The target is a recombinase from Maribacter, possibly a single domain of it.

Target sequence: MNQKTLSVLFYLNKSKVNSKGVCPIKCRMTFNKRRKEFSTGEFIGSLEWNAKKQKTYSNTIANQQINLQLEIISVNIKKAYLQLQMLDVAFGVEKYLLNT

Starting antibody Fv, numbered sequentially along VH and along VL: VH: QVQLVQSGAEVKKPGSSVKVSCKASGYNFLMSEINWVRQAPGQGLEWIGQILPLVSNTNYNAKFQGRVTITVDKSTTTAYMELSSLRSEDTAVYFCAGGVFSLFSGYFAYWGQGTTVTVSS VL: DIQMTQSPSSLSASVGDRVTITCKASQDIDDELAWYQQKPGKAPKFLIYYADERFWGVPDRFSGSGSGTDFTLTISSLQPEDFATYFCQQAKSLPLTFGQGTKLEIK

Backbone model:
């Protein structure tokens, strides 16, 4: 069994500030020394972002809704990670049977 | 088991549109990008664009920007690619493809069977 | 855009031969390279990812190597089912791009 740890990070892409002075929120996944990123579709100002907690300060309804979306993404990543682990195990058994 | 099943062949006139479907099963649809790739007769492979279903984030090859729309229906785990203003050079087999998790972004581990689109002048 | 160039465009070989196909990227793609096998009338089949990792179910005779701009697919002992067209593809940046293909034919 290949025992690898998935890590998930939400961060601001400060190099891509838009015309309203806000940054895109990105999601980065790291697994087995590989790193992949995607845009969450959410934007926030750097002063409204808590980098340590990886979410917005919950001081407005809009910021609270951003945090909810980030939580939904995190849950779906965990679900997909569990499904990938199940697929990897099943695929390994199938490979053994096909090759013997 | 992972499956990508595409809609059937299409014959179209120049100037019209085509919409190809790709039904996904056997993996987490929301967190795996669906890509569209085409292959003209006797030619190589050409990436058209992609969508990540959870956030509906799309990216298109600039060659097709303005003519292509990629969408998903999350409830049926189905992706769609619509190509408008068809020309004879759009005659190709259109594939949907992708991995089973976002860490395989950019790699096409699983492919649909292909949909032949013929644009006759 | 990153251009991918394969060599050779076609190749004749016999069962049991060792075959090497090369792929060159127009700029550094680290190890973000895939290899695919395609038979006529079929969708491509995933072989290698991250330049040198075999996908599940791919026979051990297939191996990939390289990093940066120069990459190689090797088939150590050619089997009858290996006669097909092979494509490389970079996964480093959008737009995703493929090599033009290498047709491997029986001699």
């Amino acid at each position: 069994m290949n025992q690898k740890t998935l890590s998930v990070l939400f961060y601001l892409n400060k190099s891509k500030v838009n015309s309203k002075g806000v940054c895109p929120i990105k999601c980065r996944m790291t697994f087995n020394k590989r790193r992949k990123e995607f845009s969450t579709g959410e934007f926030i100002g750097s002063l409204e972002w808590n980098a340590k907690k990886q979410k917005t300060y919950s001081n407005t309804i809009a910021n609270q809704q951003i945090n909810l979306q980030l939580e939904i993404i995190s849950v779906n990543i965990k679900k997909a990670y569990l499904q990938l682990q199940m697929l990897d195990v099943a695929f390994g058994v199938e490979k053994y049977l096909l090759n013997t | 088991q992972v499956q990508l099943v595409q809609s059937g062949a299409e014959v179209k006139k120049p100037g019209s549109s085509v919409k190809v479907s790709c039904k996904a099963s056997g993996y987490n649809f929301l967190m795996s990008e669906i890509n569209w790739v085409r292959q003209a007769p006797g030619q190589g492979l050409e990436w058209i664009g992609q969508i990540l279903p959870l956030v509906s984030n799309t990216n298109y090859n600039a060659k097709f920007q303005g003519r292509v729309t990629i969408t998903v229906d999350k409830s049926t785990t189905t992706a769609y690619m619509e190509l408008s203003s068809l020309r004879s050079e759009d005659t190709a087999v259109y594939f949907c493809a992708g991995g089973v998790f976002s860490l395989f972004s950019g790699y096409f581990a699983y492919w649909g069977q292909g949909t032949t689109v013929t644009v006759s002048s | 855009d990153i251009q991918m160039t394969q060599s050779p465009s076609s190749l004749s070989a016999s069962v049991g031969d060792r075959v090497t196909i090369t792929c060159k990227a127009s700029q550094d793609i680290d190890d973000e390279l895939a290899w695919y096998q395609q038979k006529p009338g079929k969708a491509p089949k995933f072989l290698i990812y991250y330049a040198d990792e075999r996908f599940w179910g791919v026979p051990d005779r297939f191996s990939g190597s390289g990093s940066g701009t120069d990459f190689t697919l090797t088939i150590s002992s050619l089997q009858p089912e290996d006669f097909a067209t092979y494509f490389c593809q970079q996964a480093k940046s959008l737009p995703l791009t493929f090599g033009q293909g290498t047709k491997l034919e029986i001699k």

Every structure and outcome here is a computed prediction, and none is a laboratory measurement.

## Step 1: VH 56 and 100

Q: Does changing VH Ser56 to Gly and Val100 to Ile raise predicted binding?

A: It doesn't; it lowers it. Val100 rests against target Leu84, while Ser56 has no stable partner. The variant cannot be placed reliably, so contacts offer no explanation. The starting design remains the reference, the best so far.

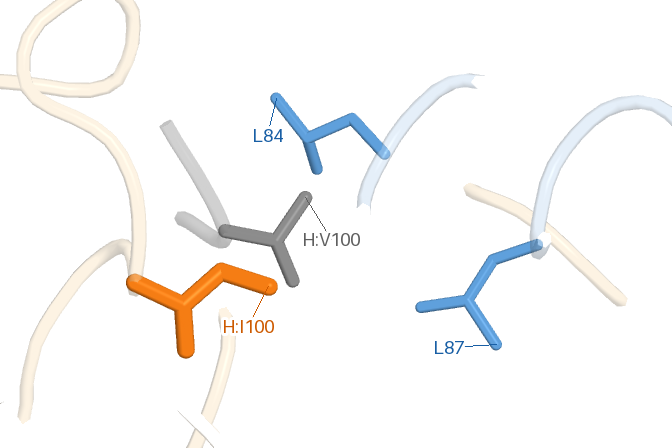
VH Val100 to Ile near target Leu84 and Leu87, with the old side chain gray, the new one orange and target residues blue. Here and below, any dashes link polar atoms that lie close in one sampled model; some don't hold up in repeat predictions, and the text doesn't count them.

## Step 2: VH 101 and 102

Q: Is changing VH Phe101 to Ile and Ser102 to Phe, in CDR-H3, favourable or unfavourable?

A: Favourable, by prediction. The binder shifts, and position 101 leaves target Leu6, Ala80 and Leu84 for Met29 and Phe38. Ser102 met only target Met29, whereas Phe also reaches Ala80, Tyr81 and Leu84. Covering this hydrophobic surface may outweigh VH Asn28's lost hydrogen bond to target Gln83. Both substitutions enter the reference.

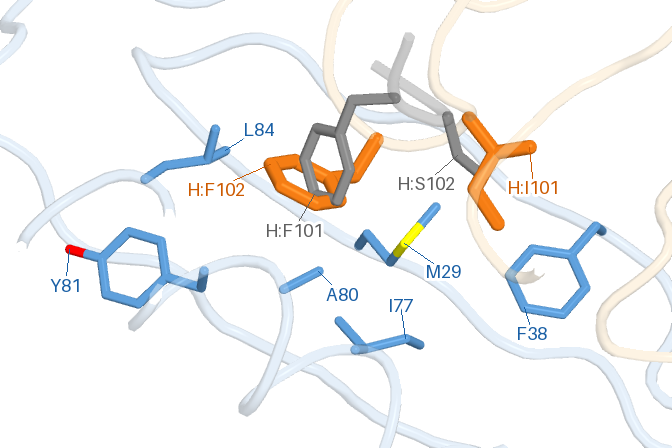
VH Phe101 to Ile and Ser102 to Phe near target Met29, Phe38, Tyr81 and Leu84, with the old binder laid onto the new pose.

## Step 3: VH 52, 104 and 105

Q: Compared with the reference, does changing VH Leu52 to Gln, Phe104 to Val and Ser105 to Ala improve binding?

A: No, predicted binding declines. Val104 finds target Phe91, and Ala105 keeps the backbone hydrogen bond to target Lys36. However, Gln52 only grazes target Phe38, which Leu lay against. A polar amide may suit that ring poorly. None is kept.

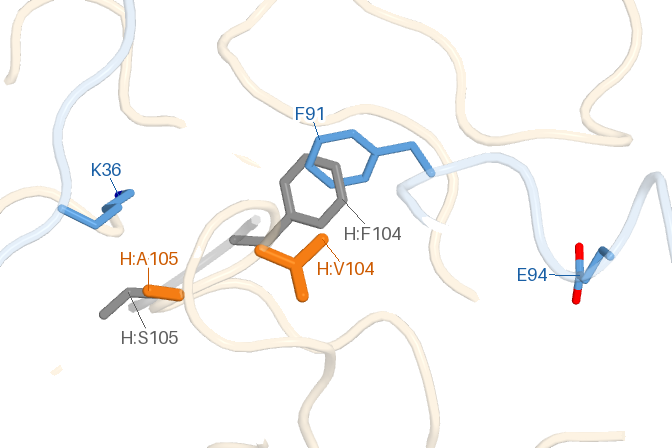
VH Ser105 to Ala and Phe104 to Val near target Lys36 and Phe91.

## Step 4: VH 30, 102 and 110

Q: Does changing VH Leu30 to Ala, Phe102 to Met and Tyr110 to Arg raise binding?

A: It doesn't; predicted binding is flat. Position 102 trades its broad hydrophobic patch for target Phe38, and position 30 loses a faint touch on target Asn76. Arg110 gains a hydrogen bond to target Asn99's backbone, perhaps compensating. The reference stands.

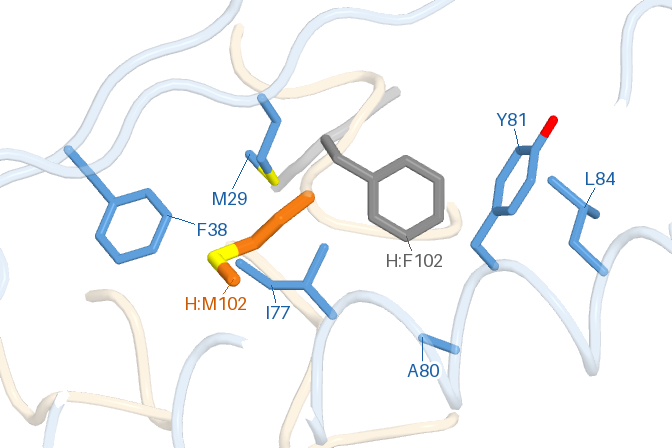
VH Phe102 to Met near target Met29, Phe38, Tyr81 and Leu84.

## Step 5: VH 105

Q: Is VH Ser105 to Phe favourable or unfavourable?

A: Favourable, as modelled. The backbone hydrogen bond to target Lys36 survives, since it needs no serine hydroxyl. The ring lies against that lysine and also reaches target Met29, while VH Leu54 and Phe102 pick up target Ile73 and Leu6 respectively. Extra nonpolar contact probably explains the gain, and Phe105 joins the reference.

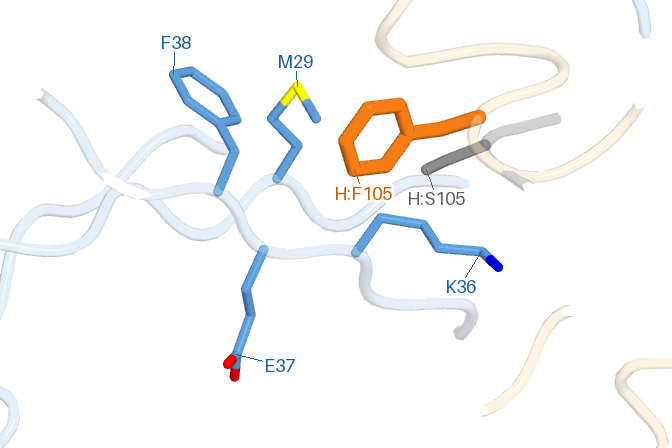
VH Ser105 to Phe near target Met29, Lys36 and Phe38.

## Step 6: VL 49

Q: Does the framework substitution VL Tyr49 to Val improve on the reference?

A: No, predicted binding is on a par. Tyr has no stable partner, and Val only brushes target Tyr96. The pose moves, bringing VH Phe102 to target Thr30 and Lys36 and VH Leu103 to target Arg34, without evident benefit. The reference keeps Tyr.

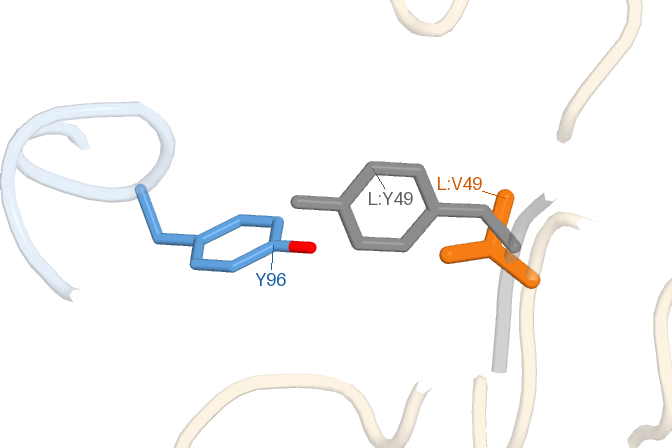
VL Tyr49 to Val near target Tyr96.

## Step 7: VH 54 and 105

Q: Does changing VH Leu54 to His and Phe105 to Leu raise binding?

A: It doesn't; it lowers predicted binding sharply. Leu54 sat against target Ile73 and Asn76, and Phe105 against Met29 and Lys36. No dependable pose emerges for the variant, so the cause is unclear. Both are dropped.

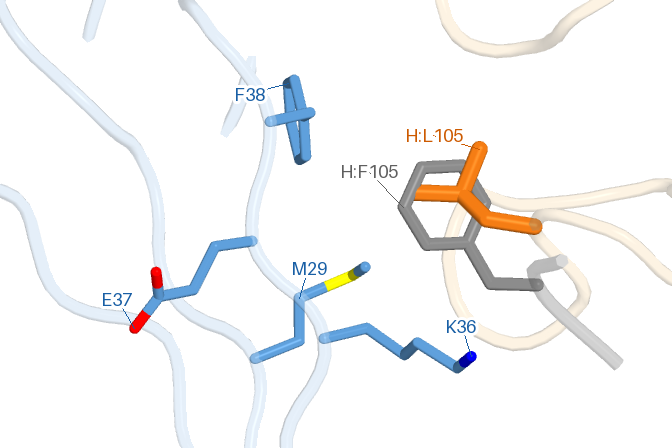
VH Phe105 to Leu near target Met29, Lys36 and Phe38.

## Step 8: VH 54, 105 and 107

Q: Is changing VH Leu54 to Ile, Phe105 to Pro and Tyr107 to Thr favourable or unfavourable?

A: Favourable, in the prediction. Ile54 keeps target Ile73 and Asn76. Pro105, which has no backbone NH, still meets target Lys36 but loses the hydrogen bond and Met29. Thr107 gives up a slight touch on that lysine.

As the binder shifts, VH Asn28, Ile101 and Leu103 gain target Ala80, Lys36 and Leu84 respectively, while VL Glu32 and Glu53 lose salt bridges. The new seating may account for the gain. All three substitutions carry forward.

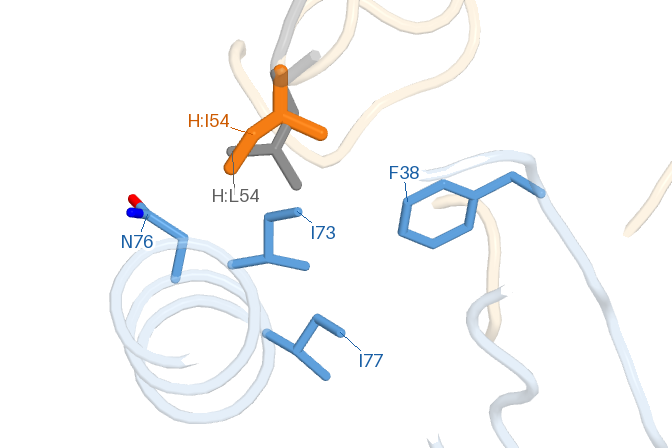
VH Leu54 to Ile near target Ile73, Asn76 and Ile77.

## Step 9: VH 54, 101 and 105

Q: Does changing VH Ile54 to Leu, Ile101 to Phe and Pro105 to Phe improve on the reference?

A: No, computed binding declines. Position 54 keeps its partners, and Phe105 regains target Met29. Phe101 moves from target Met29 and Lys36 to Ala80, Tyr81 and Leu84, which VH Phe102 and Leu103 vacate. This exchange does not clearly explain the decline. The reference is unchanged.

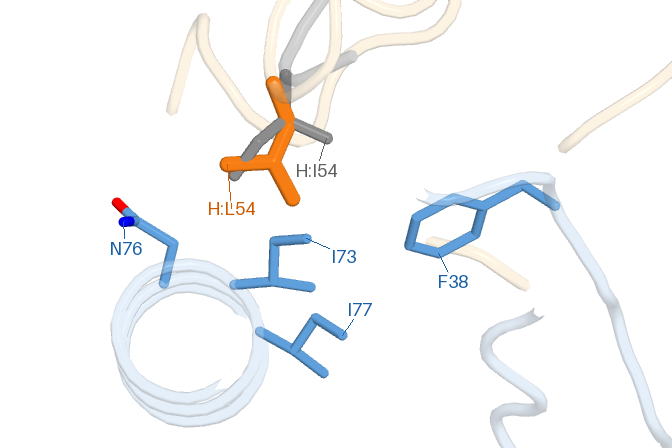
VH Ile54 to Leu near target Ile73, Asn76 and Ile77.

## Step 10: VH 101, 105 and 107, VL 49

Q: Does changing VH Ile101 to Phe, Pro105 to Phe and Thr107 to Tyr, with VL Tyr49 to Val, raise binding?

A: It does, by prediction. In a shifted pose, Phe101 takes over target Tyr81 and Leu84, and VH Phe102 gains target Thr30 and Lys36. Phe105 recovers target Met29 and the backbone hydrogen bond to Lys36. Tyr107 and Val49 lightly touch target Lys36 and Tyr96 respectively.

Step 9 has the same phenylalanines, so their value seems to depend on VH Ile54, VH Tyr107, VL Val49 or some combination. This becomes the reference.

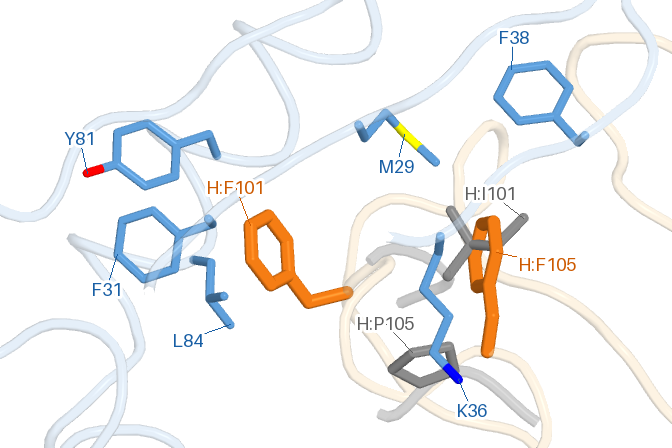
VH Ile101 to Phe and Pro105 to Phe near target Met29, Lys36, Tyr81 and Leu84, with the old binder laid onto the new pose.

## Step 11: VH 54 and 102, VL 53 and 55

Q: Is changing VH Ile54 to His and Phe102 to Leu, with VL Glu53 to Trp and Phe55 to Ser, favourable or unfavourable?

A: Strongly unfavourable, as computed, with no trustworthy pose. The variant removes Phe102's ring from target Leu6, Met29, Thr30, Phe31 and Lys36, and the charge pairing Glu53 with target Arg34 and Lys95. It also shares His54 with step 7. Any of these could be responsible, and nothing is kept.

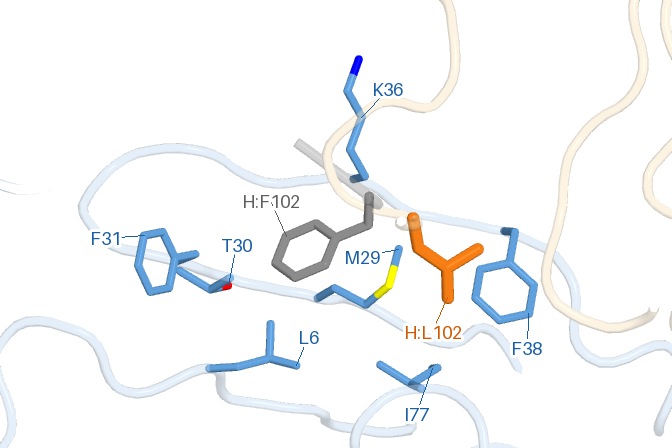
VH Phe102 to Leu near target Leu6, Met29, Thr30, Phe31 and Lys36.

## Step 12: VH 54, 104 and 110, VL 56

Q: Does changing VH Ile54 to Leu, Phe104 to Leu and Tyr110 to Met, with VL Trp56 to Leu, improve on the reference?

A: No, predicted binding falls. Positions 54 and 104 keep target Asn76 and Tyr96 respectively, and 110 stays out of contact. VL 56 slips from target Phe91 to Gly92, so a lost aromatic pairing is one possible cause. The reference holds.

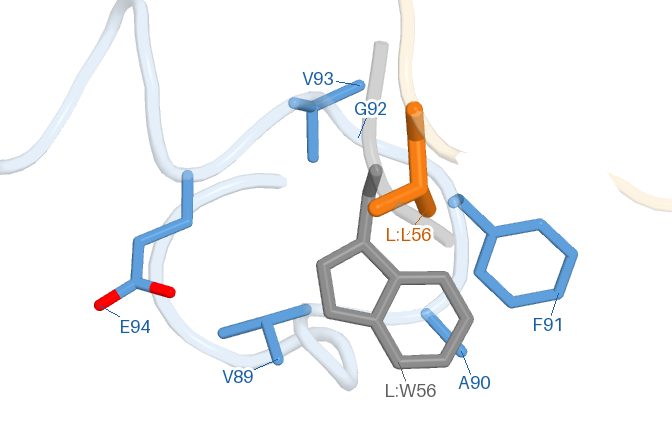
VL Trp56 to Leu near target Phe91 and Gly92.

## Step 13: VH 52

Q: Does VH Leu52 to Thr, in CDR-H2, raise binding?

A: It doesn't; modelled binding drops steeply. Thr still meets target Phe38, and VH Ile54 joins it, so contacts alone do not explain the loss. A shorter, more polar side chain may cover the ring less well. Leu stays.

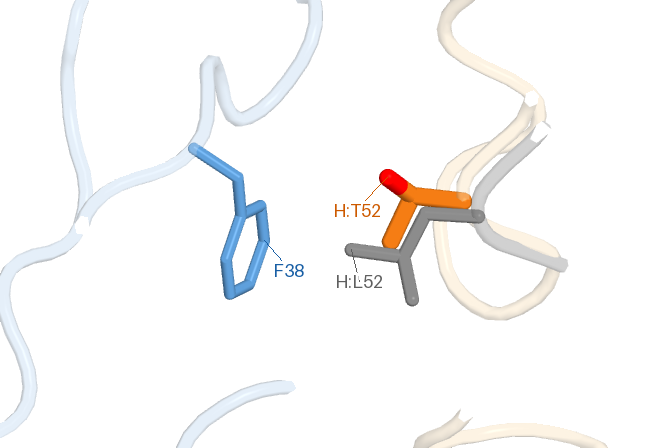
VH Leu52 to Thr beside target Phe38.

## Step 14: VH 26, VL 50, 53 and 55

Q: Is changing VH Gly26 to Asn, with VL Tyr50 to His, Glu53 to Thr and Phe55 to Arg, favourable or unfavourable?

A: Unfavourable, by prediction. His50 keeps target Arg34, and Asn26 and Arg55 have no stable partners. Uncharged Thr53 loses the salt bridges to target Arg34 and Lys95, and the pose shifts VH Phe102 off target Thr30 and Phe31. Either loss could matter. None is adopted.

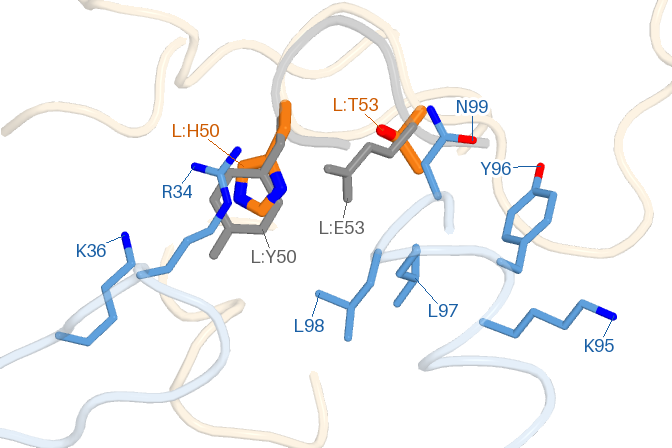
VL Glu53 to Thr and Tyr50 to His near target Arg34, Lys95 and Tyr96.

## Step 15: VH 28 and 105, VL 49

Q: Does changing VH Asn28 to Phe and Phe105 to Ala, with VL Val49 to Tyr, improve on the reference?

A: No, computed binding is about level. Phe28 forfeits the hydrogen bond to target Gln83 but extends to Leu84 and Leu87. Ala105 keeps its backbone bond to target Lys36 and loses Met29, while VH Phe101 moves to those two residues from Tyr81 and Leu84. Gains and losses may cancel, and the reference stays.

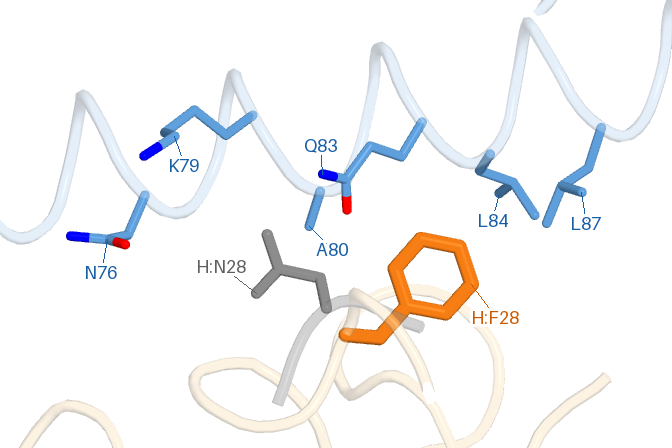
VH Asn28 to Phe near target Ala80, Gln83, Leu84 and Leu87.

## Step 16: VH 52 and 102

Q: Does changing VH Leu52 to Phe and Phe102 to Val raise binding?

A: It doesn't; it greatly lowers predicted binding. Phe52 still meets target Phe38, but Val102 retains only Met29 from the ring's broad patch. Val is probably too short, although position 52 may contribute too. Both are discarded.

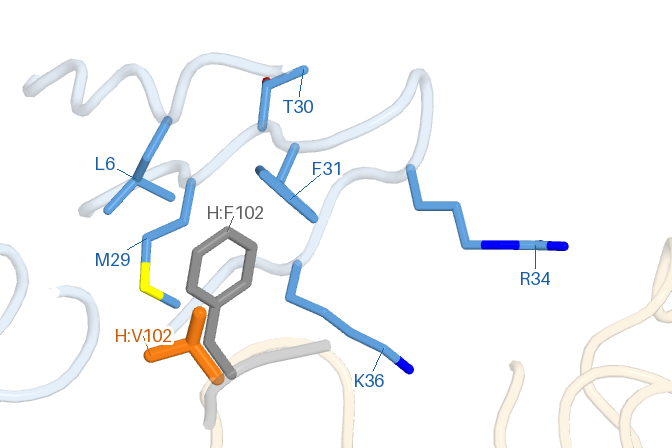
VH Phe102 to Val near target Leu6, Met29, Thr30, Phe31 and Lys36.

## Step 17: VL 53, 55 and 91

Q: Is changing VL Glu53 to Trp, Phe55 to Gln and Ala91 to Gln favourable or unfavourable?

A: Unfavourable, as modelled. Trp53 lies against target Tyr96 but cannot form salt bridges with Arg34 and Lys95. Gln55 merely skims target Lys95, and Gln91 makes no lasting contact. VL Glu32 also loses its bridge to target Lys36, so weaker charge pairing is a plausible cause. The reference remains.

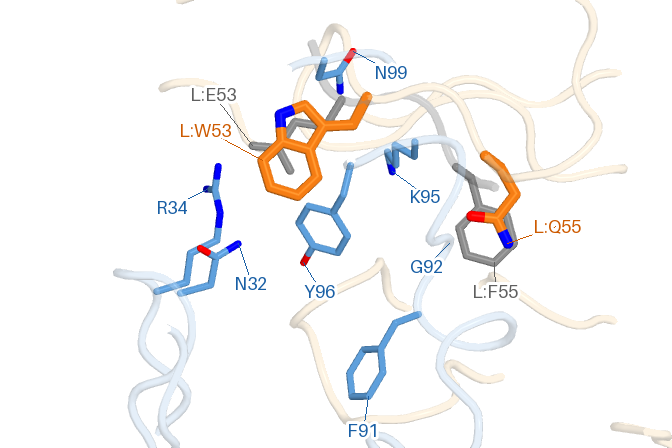
VL Glu53 to Trp and Phe55 to Gln near target Arg34, Lys95 and Tyr96.

## Step 18: VH 55 and 107, VL 32 and 56

Q: Does changing VH Val55 to Phe and Tyr107 to Met, with VL Glu32 to Asp and Trp56 to Gln, improve on the reference?

A: No, predicted binding declines heavily. Asp32 preserves the salt bridge to target Lys36, but Met107 loses its touch there and Gln56 leaves target Phe91 for Gly92. Phe55 trades target Thr40 for Cys27 and Ile77. Its bulk may drive the accompanying shift, which takes VH Phe101 off target Tyr81. None is retained.

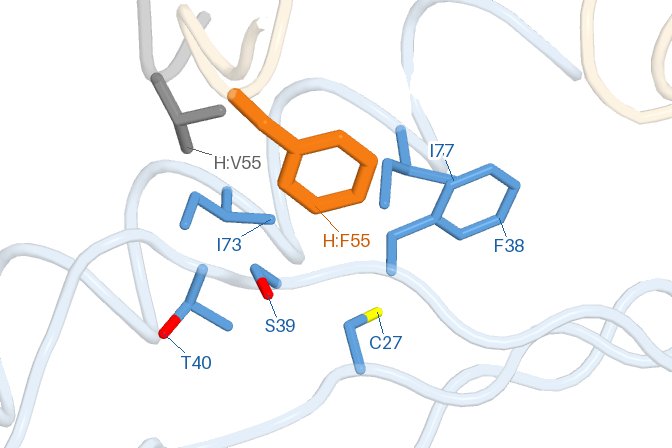
VH Val55 to Phe near target Cys27, Phe38, Thr40, Ile73 and Ile77.

## The best design

The step 10 design is best overall, with far better predicted binding than the start and moderate confidence in its interface. It carries VH Leu54 to Ile, Ser102 to Phe and Ser105 to Phe, plus VL Tyr49 to Val.

Final sequence: VH: QVQLVQSGAEVKKPGSSVKVSCKASGYNFLMSEINWVRQAPGQGLEWIGQILPIVSNTNYNAKFQGRVTITVDKSTTTAYMELSSLRSEDTAVYFCAGGVFFLFFGYFAYWGQGTTVTVSS VL: DIQMTQSPSSLSASVGDRVTITCKASQDIDDELAWYQQKPGKAPKFLIVYADERFWGVPDRFSGSGSGTDFTLTISSLQPEDFATYFCQQAKSLPLTFGQGTKLEIK

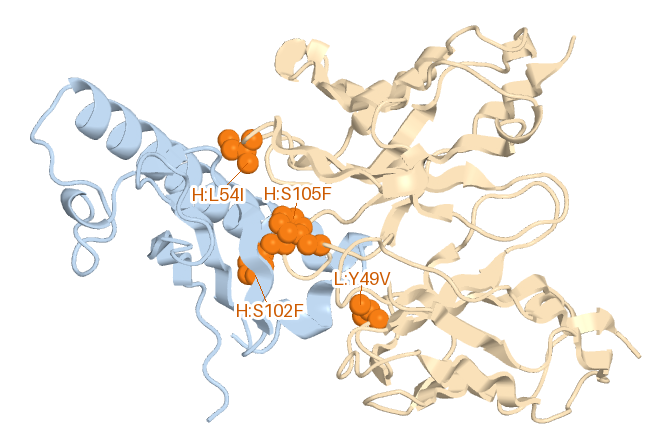
The final complex, with the target pale blue, the binder pale orange and side chains that differ from the start as orange spheres.

## What this target wants

The predictions favour large hydrophobic side chains in CDR-H3: VH Phe101 on target Tyr81 and Leu84, Phe102 around target Leu6, Met29 and Phe31, and Phe105 on target Met29 and Lys36. Only Phe105's gain is shown in isolation, and alternatives at all three positions hold up in some combinations.

In CDR-H2, they favour medium or small aliphatic residues: VH Leu52 on target Phe38, Ile54 by target Asn76, and Val55 by target Thr40 and Ile73. On VL, they favour acidic residues at 31, 32 and 53, facing target Arg34, Lys36 and Lys95, and Trp56 against target Phe91.

The clearest substitution to avoid is VH Leu52 to Thr. Designs with His at VH 54, Phe at VH 55, Leu or Val at VH 102, or without VL Glu53 or Trp56 are also predicted to bind less well, though always with other substitutions present.